# Replacements in a minibinder against a DUF982 protein

The target is a DUF982 domain-containing protein from the Sinorhizobium/Ensifer group.

Target sequence: MAEDRWEREERHGRDIEKAGGKQPAPWNESVVICLPDAHHHLLVGSASQAAAVLQNNWTGSKSDPAYQAALTACLEAVNGDLPGYMARLAFEKVARDAGVLR

Starting binder, 76 residues: SKIIQRFIFEGETYIITVDDNGKIIVTDKDGPSEATSTTKDDNSYYYWTNDKVKMRFYFDEDGDLWVEIEPLEEEQ

Modelled complex:
């Protein structure tokens, strides 16, 4: 009964670079986004994942103050210098401003 | 078990965990169930579905788990 067609049709490269890949505790609720050219919604569940999206997959304006605030907040949260919910709020705002928040 | 993601879709909370054996478990209102795994071209693919949503899971090059969702019906 198992069909793999969905996996074949949904393949896409994800070229995300992370130094060492240690993920902080997940947010109580993931932020749902749909990046340009994506076929489906992506769950971003931690500041680490958010930072990776902002650094590696972001097509919005990186000169936007909301982008800079979100990236800074997410990196500080990964380092334990900011509560995770504050990074989530900043990431949600930049995603909303860029029209990718779902 | 370690909670990886938690989200709400159509009024229902979904919790995604990885158990002590490395299996991906999705918990909905009917309880936990294991995601289906398959391997193609040396890549592992994981999916889970119910009557409302299809989920795909990816491990990136650093070993972090990512989750993508697709509603089975058009968005309301």
């Amino acid at each position: 009964m198992a069909e793999d067609r969905w996996e074949r049709e949904e393949r896409h490269g994800r070229d995300i670079e992370k130094a060492g890949g240690k993920q902080p505790a997940p947010w109580n609720e993931s932020v749902v986004i749909c990046l340009p050219d994506a076929h489906h919604h992506l769950l971003v569940g931690s500041a680490s994942q958010a930072a990776a999206v902002l650094q590696n997959n972001w097509t919005g304006s990186k000169s936007d103050p909301a982008y800079q605030a979100a990236l800074t907040a997410c990196l500080e949260a990964v380092n334990g210098d900011l509560p995770g919910y504050m990074a989530r709020l900043a990431f949600e705002k930049v995603a909303r401003d860029a029209g990718v928040l779902r | 078990s370690k909670i990886i993601q938690r989200f709400i879709f159509e009024g229902e909370t979904y919790i995604i965990t990885v158990d002590d054996n490395g299996k991906i478990i999705v918990t909905d209102k009917d309880g936990p169930s294991e995601a289906t795994s398959t391997t193609k071209d040396d890549n592992s693919y994981y999916y889970w579905t119910n009557d409302k949503v299809k989920m795909r899971f990816y491990f990136d090059e650093d070993g972090d788990l990512w989750v993508e969702i697709e509603p089975l019906e058009e968005e309301q």

None of these binders has been made or assayed; all structures and binding effects are predictions.

## W66->Q

What W66->Q does is sharply reduce predicted binding. In the starting design, W66 sits on binder strand 7 and rests against target L42, Q49, A52 and V53. With glutamine there, the binder finds no reliable placement on the target. The likely reason is that this mostly nonpolar patch suits a broad indole ring, and a smaller, polar amide cannot cover it. The starting design remains the incumbent, the best design so far.

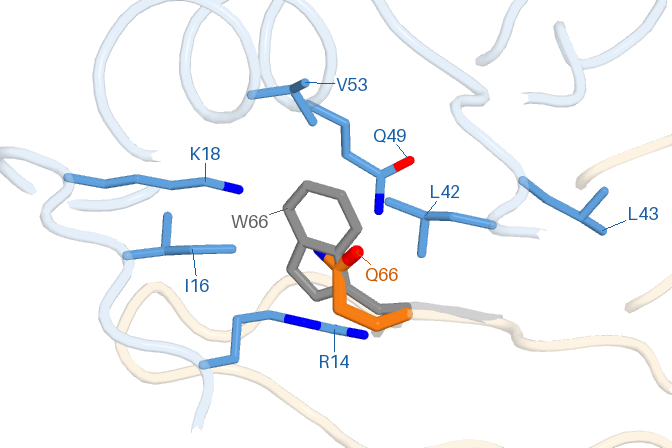
W66->Q laid onto the earlier pose near target L42, L43, Q49 and V53, with the old side chain gray, the new one orange and target residues blue. These views use one predicted model apiece and draw its polar contacts as dashes; the text goes by what most predictions agree on, which may be fewer bonds.

## K40->Y

In the K40->Y candidate, predicted binding is preserved. Binder K40 lies in a loop and has no lasting contact with the target, and the tyrosine only grazes target R5 and R8. The pose shifts and binder P71 comes to rest on target H41, without a clear benefit. An aromatic ring can stack against arginine, but this encounter is probably too glancing to matter. The replacement is not kept.

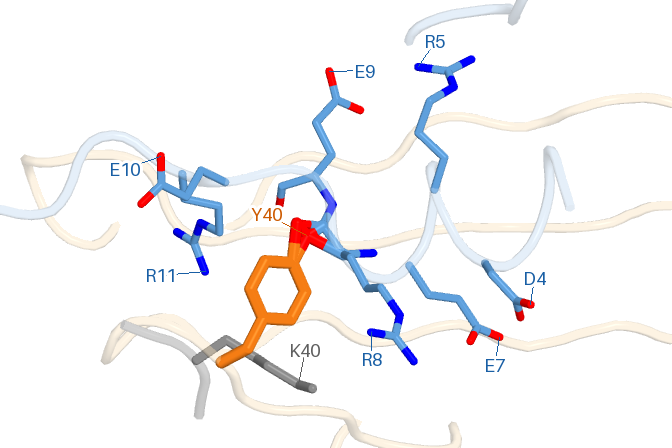
K40->Y beside the target stretch from D4 to R11, including R5 and R8.

## R6->D + E70->F

The pair R6->D + E70->F is predicted to underperform the incumbent. On binder strand 1, R6 forms a backbone-to-backbone hydrogen bond with target S30, whereas D6 hardly reaches that residue. On strand 7, F70 lies against target H40 as E70 does. The binder moves, and its Q5 loses a hydrogen bond to target Q49.

The lost bonds point toward strand 1, where aspartate, a poor strand former, may unsettle the backbone. Neither replacement is tried alone, however, so the cause stays open. Both are dropped.

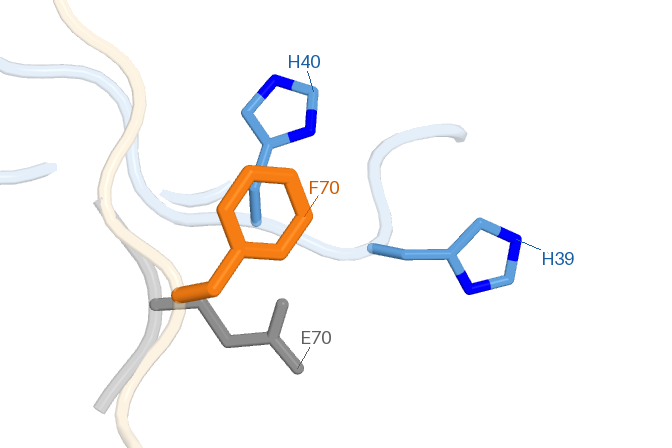
E70->F with target H39 and H40, the old binder laid onto the new pose.

## Y58->S + V67->F

With Y58->S + V67->F, the modelled interface is far worse than the incumbent's. Binder Y58, on strand 6, only brushes target E10. Binder V67 is much more involved: it sits on strand 7, pairs its backbone with that of target L43 and also packs against that leucine. The candidate has no dependable bound pose.

Valine is compact and favors strands, so a bulky phenyl ring could plausibly push the paired backbones apart. Removing the tyrosine may also harm the binder's own sheet, and the two effects cannot be separated. The incumbent stands.

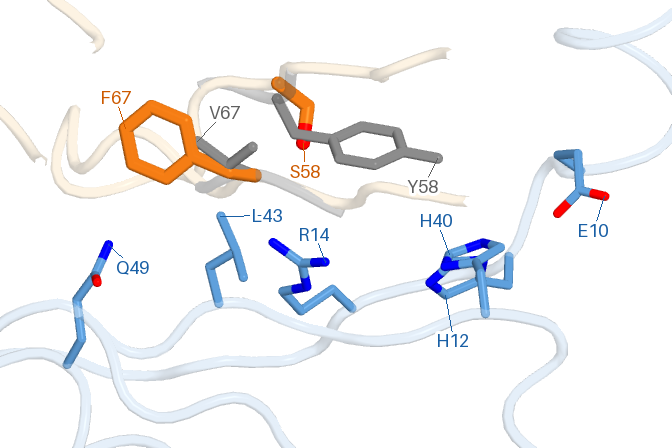
Y58->S + V67->F laid onto the earlier pose, with target residues including E10, H40, L43 and Q49.

## T38->R

Applied to the incumbent, T38->R is predicted to be binding-neutral. Neither threonine nor arginine at this binder loop position holds a contact with the target. The pose adjusts and adds contacts elsewhere: binder Q5 meets target G45, the backbone of binder R6 gains a hydrogen bond to target S30, and binder P71 meets target H41. Extra contacts in a shifted model evidently need not mean a better design. T38 stays.

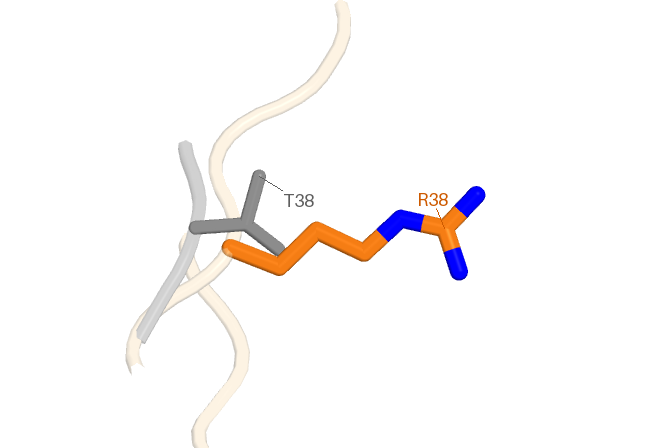
T38->R with the old binder laid onto the new pose and no target residue near enough to draw.

## Y45->F + R56->A

In effect, Y45->F + R56->A leaves predicted binding as it is. In the incumbent, loop residue Y45 leans on target E7, and R56 on strand 6 leans on target W6. Both contacts disappear in the candidate, and the pose shifts. Since even trimming the arginine to alanine brings no net cost in this pair, these contacts seem peripheral. Neither replacement is carried forward.

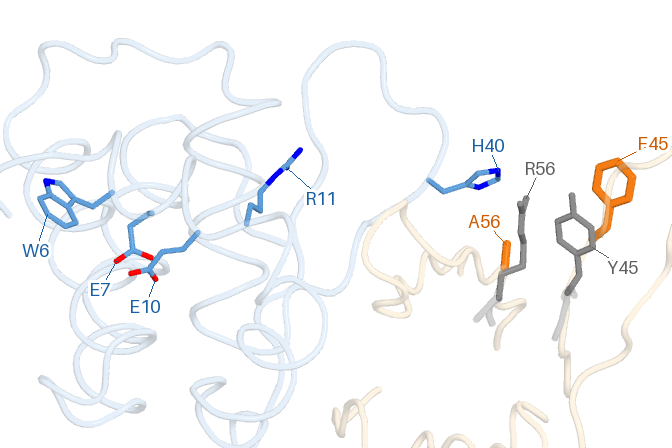
Y45->F + R56->A with target W6, E7, E10, R11 and H40.

## R6->L + W66->H

In the R6->L + W66->H candidate, predicted binding is greatly diminished. The incumbent uses the R6 backbone to pair with target S30 and the W66 ring to cover target L42, Q49, A52 and V53. No trustworthy pose emerges once both are replaced.

Histidine is aromatic, but it is smaller and more polar than tryptophan. Given the similar result for W66->Q alone, losing the indole is a likely explanation, although a contribution from L6 cannot be excluded. The incumbent is unchanged.

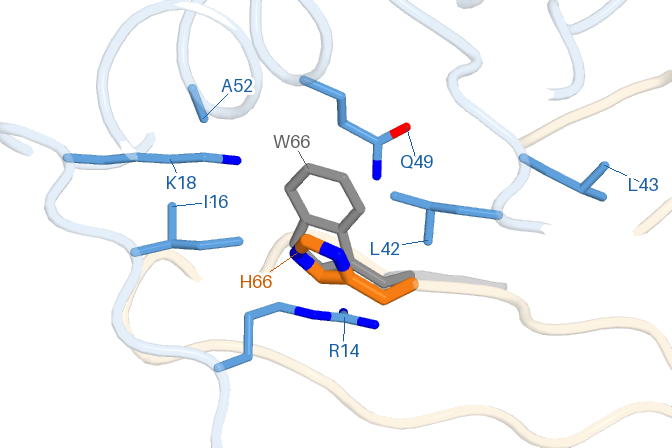
W66->H laid onto the earlier pose, with target residues including L42, L43, Q49 and A52.

## R6->Q

Set against the incumbent, R6->Q is predicted to match it. Binder Q6 keeps the backbone pairing with target S30, adds another hydrogen bond from its backbone to S30, and reaches the backbone of target N28 with its side chain. In the shifted pose, binder R56 also hydrogen-bonds to target H40.

The positive charge at binder position 6 thus appears dispensable. What probably matters is the main-chain pairing, which arginine and glutamine both support. R6 is retained.

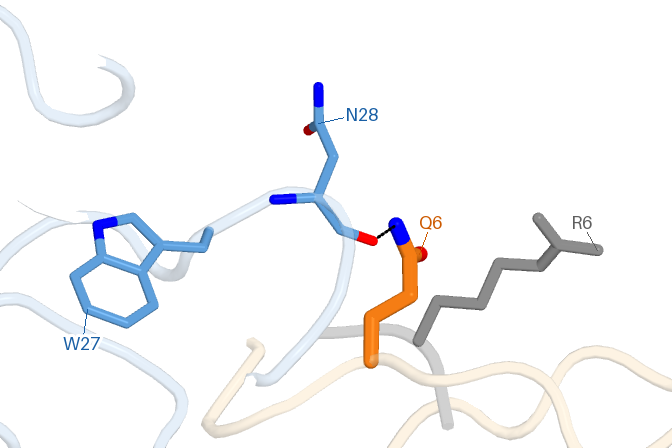
R6->Q next to target W27 and N28.

## Y58->G + D60->Y

The computed interface for Y58->G + D60->Y is much poorer than that of the incumbent. Both positions are on binder strand 6, where Y58 skims target E10 and D60 has no persistent partner on the target. The candidate cannot be placed with confidence, and such sparse contacts do not explain why.

One possibility is that glycine, being flexible and lacking a side chain, destabilizes the sheet that supports strand 7. This would fit the earlier candidate containing Y58->S, but position 58 is never changed alone. The pair is discarded.

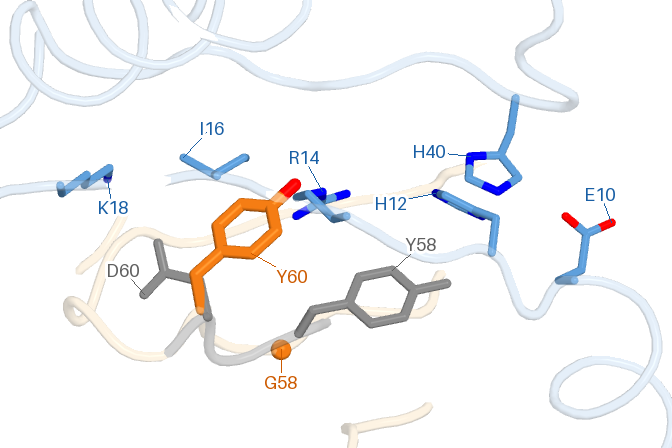
Y58->G + D60->Y laid onto the earlier pose, with target E10, H12, R14, I16, K18 and H40.

## I8->T + Y45->E

Applied to the incumbent, I8->T + Y45->E favors predicted binding. On binder strand 1, I8 makes only marginal contact with target E29. In the new pose, T8 hydrogen-bonds to E29 through both its backbone and its side chain. In the loop, E45 gives up the contact that Y45 makes with target E7.

Threonine keeps the branched, strand-friendly shape of isoleucine while offering a hydroxyl to the carboxylate. That makes it the more visible explanation, though no candidate isolates it. Both replacements pass into the new incumbent.

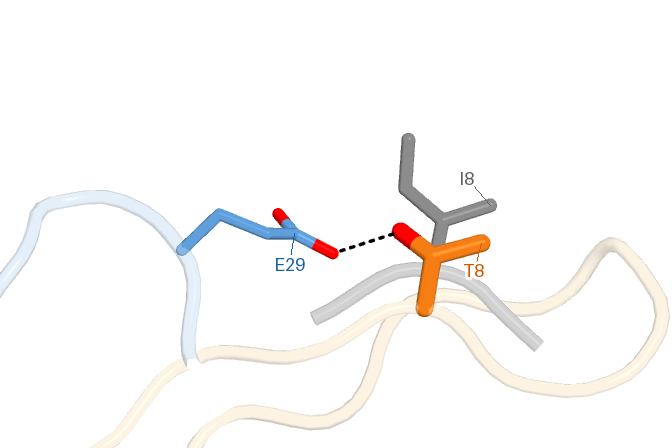
I8->T beside target E29.

## T13->R

What T13->R does is boost predicted binding. T13, on binder strand 2, makes no stable contact with the target, while the longer arginine forms a salt bridge with target E29. The pose moves, and binder T8 loses its side-chain hydrogen bond to the same glutamate. The trade suggests that a charged partner serves E29 better than a hydroxyl does. This candidate becomes the incumbent.

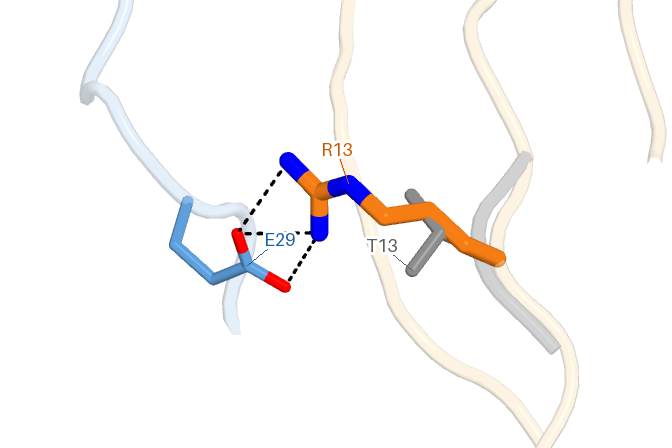
T13->R and target E29, with the old binder laid onto the new pose.

## E61->K

For the E61->K candidate, computed binding is maintained. Position 61 lies in a binder loop, and neither glutamate nor lysine engages the target, although the pose shifts. A charge reversal with so little effect suggests a side chain that faces solvent. The incumbent keeps E61.

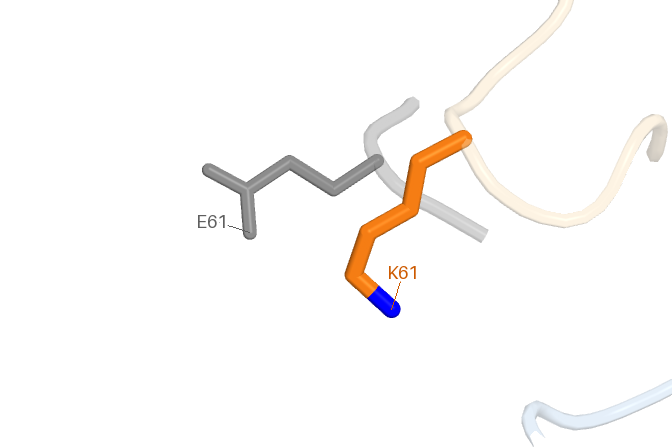
E61->K, with no target residue within drawing distance.

## D62->N

The replacement D62->N stands level with the incumbent in the predictions. It removes a negative charge from the same binder loop while keeping nearly the same shape. The binder again settles differently, but neither residue has a sustained target contact, so charge here seems to matter little. The replacement is not adopted.

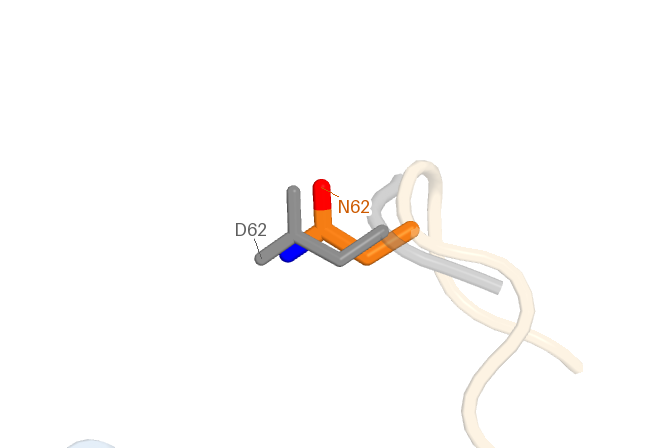
D62->N, with no target residue close enough to appear.

## Q5->R

The modelled interface for Q5->R is far better than the incumbent's. On binder strand 1, Q5 hydrogen-bonds to target S30 and lies against target L43. Arginine keeps the L43 contact and loses the hydrogen bond. The gain appears on strand 7, where binder D64 now packs against target Q49 and hydrogen-bonds to it.

The long aliphatic stem of arginine suits a leucine neighbor, and its charged tip may help orient D64. That link is an inference, since the target contacts of binder R5 do not themselves explain so large a change. The replacement joins the incumbent.

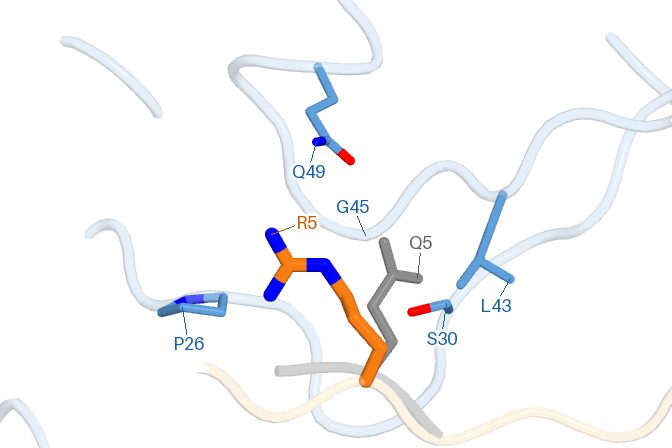
Q5->R among target P26, S30, L43, G45 and Q49, with the old binder laid onto the new pose.

## V67->R

Introduced into the incumbent, V67->R strongly disfavors predicted binding. Binder V67 provides both backbone pairing and side-chain packing with target L43, and the arginine version yields no credible complex. A long, charged side chain probably cannot be accommodated in this nonpolar spot between paired strands. The result agrees with the earlier candidate containing V67->F, and this time position 67 alone is responsible. Valine stays.

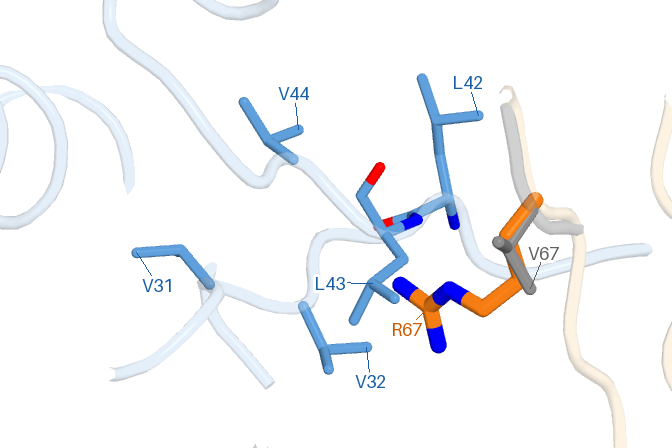
V67->R laid onto the earlier pose, with target V31, V32, L42, L43 and V44.

## R5->Q + Y47->E

The net effect of R5->Q + Y47->E is to reduce predicted binding. Glutamine at binder position 5 still touches target L43, and position 47 on strand 5 has no regular target contact as either tyrosine or glutamate. The pose shifts, and binder D64 loses both its hydrogen bond and its packing with target Q49.

These are the contacts that arrive with Q5->R, which supports the idea that the arginine helps hold them in place. Y47->E may have an effect of its own. Neither replacement is kept.

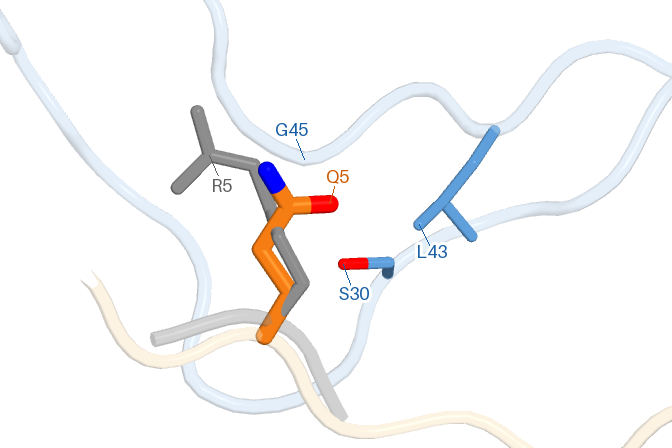
R5->Q with target S30, L43 and G45, the old binder laid onto the new pose.

## Q5->R + I8->T + T13->R + Y45->E

The best design overall carries Q5->R + I8->T + T13->R + Y45->E. It is predicted to bind far better than the starting design, and its interface is modelled with confidence.

Final sequence: SKIIRRFTFEGERYIITVDDNGKIIVTDKDGPSEATSTTKDDNSEYYWTNDKVKMRFYFDEDGDLWVEIEPLEEEQ

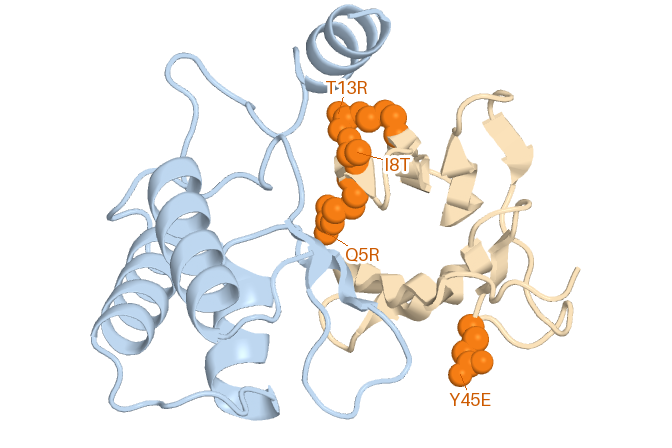
The whole final complex, with the target pale blue, the binder pale orange and the side chains that differ from the start as orange spheres.

## What the predictions favor for this target

The predictions favor a binder that pairs strand 7 with the target strand running from H41 to L43. Binder V67 and I69 make the backbone hydrogen bonds, and W66 covers target L42, Q49, A52 and V53. Position 66 appears to need a large, mostly nonpolar ring and position 67 a compact hydrophobic side chain. At one end of this strand, binder D64 and L65 bond to target Q49; at the other, binder E68 and P71 rest on target H40 and H41.

Strands 1 and 2 complete the interface. Arginine is favored at binder position 5, against target L43, and at position 13, opposite target E29. Position 6 can be arginine or glutamine, both of which keep the backbone paired with target S30. Binder F7 and F9 pack around target V32, and binder I15 meets target W6, though no candidate varies these three. T8 and E45 are favored as a pair, with their separate roles unresolved.

The replacements tried at binder loop positions 38, 40, 61 and 62 offer no predicted gain. The predictions argue most clearly against a smaller polar residue at 66 and a long charged one at 67. On evidence from paired replacements only, they also advise caution with aspartate at 6, phenylalanine at 67 and small residues in place of Y58.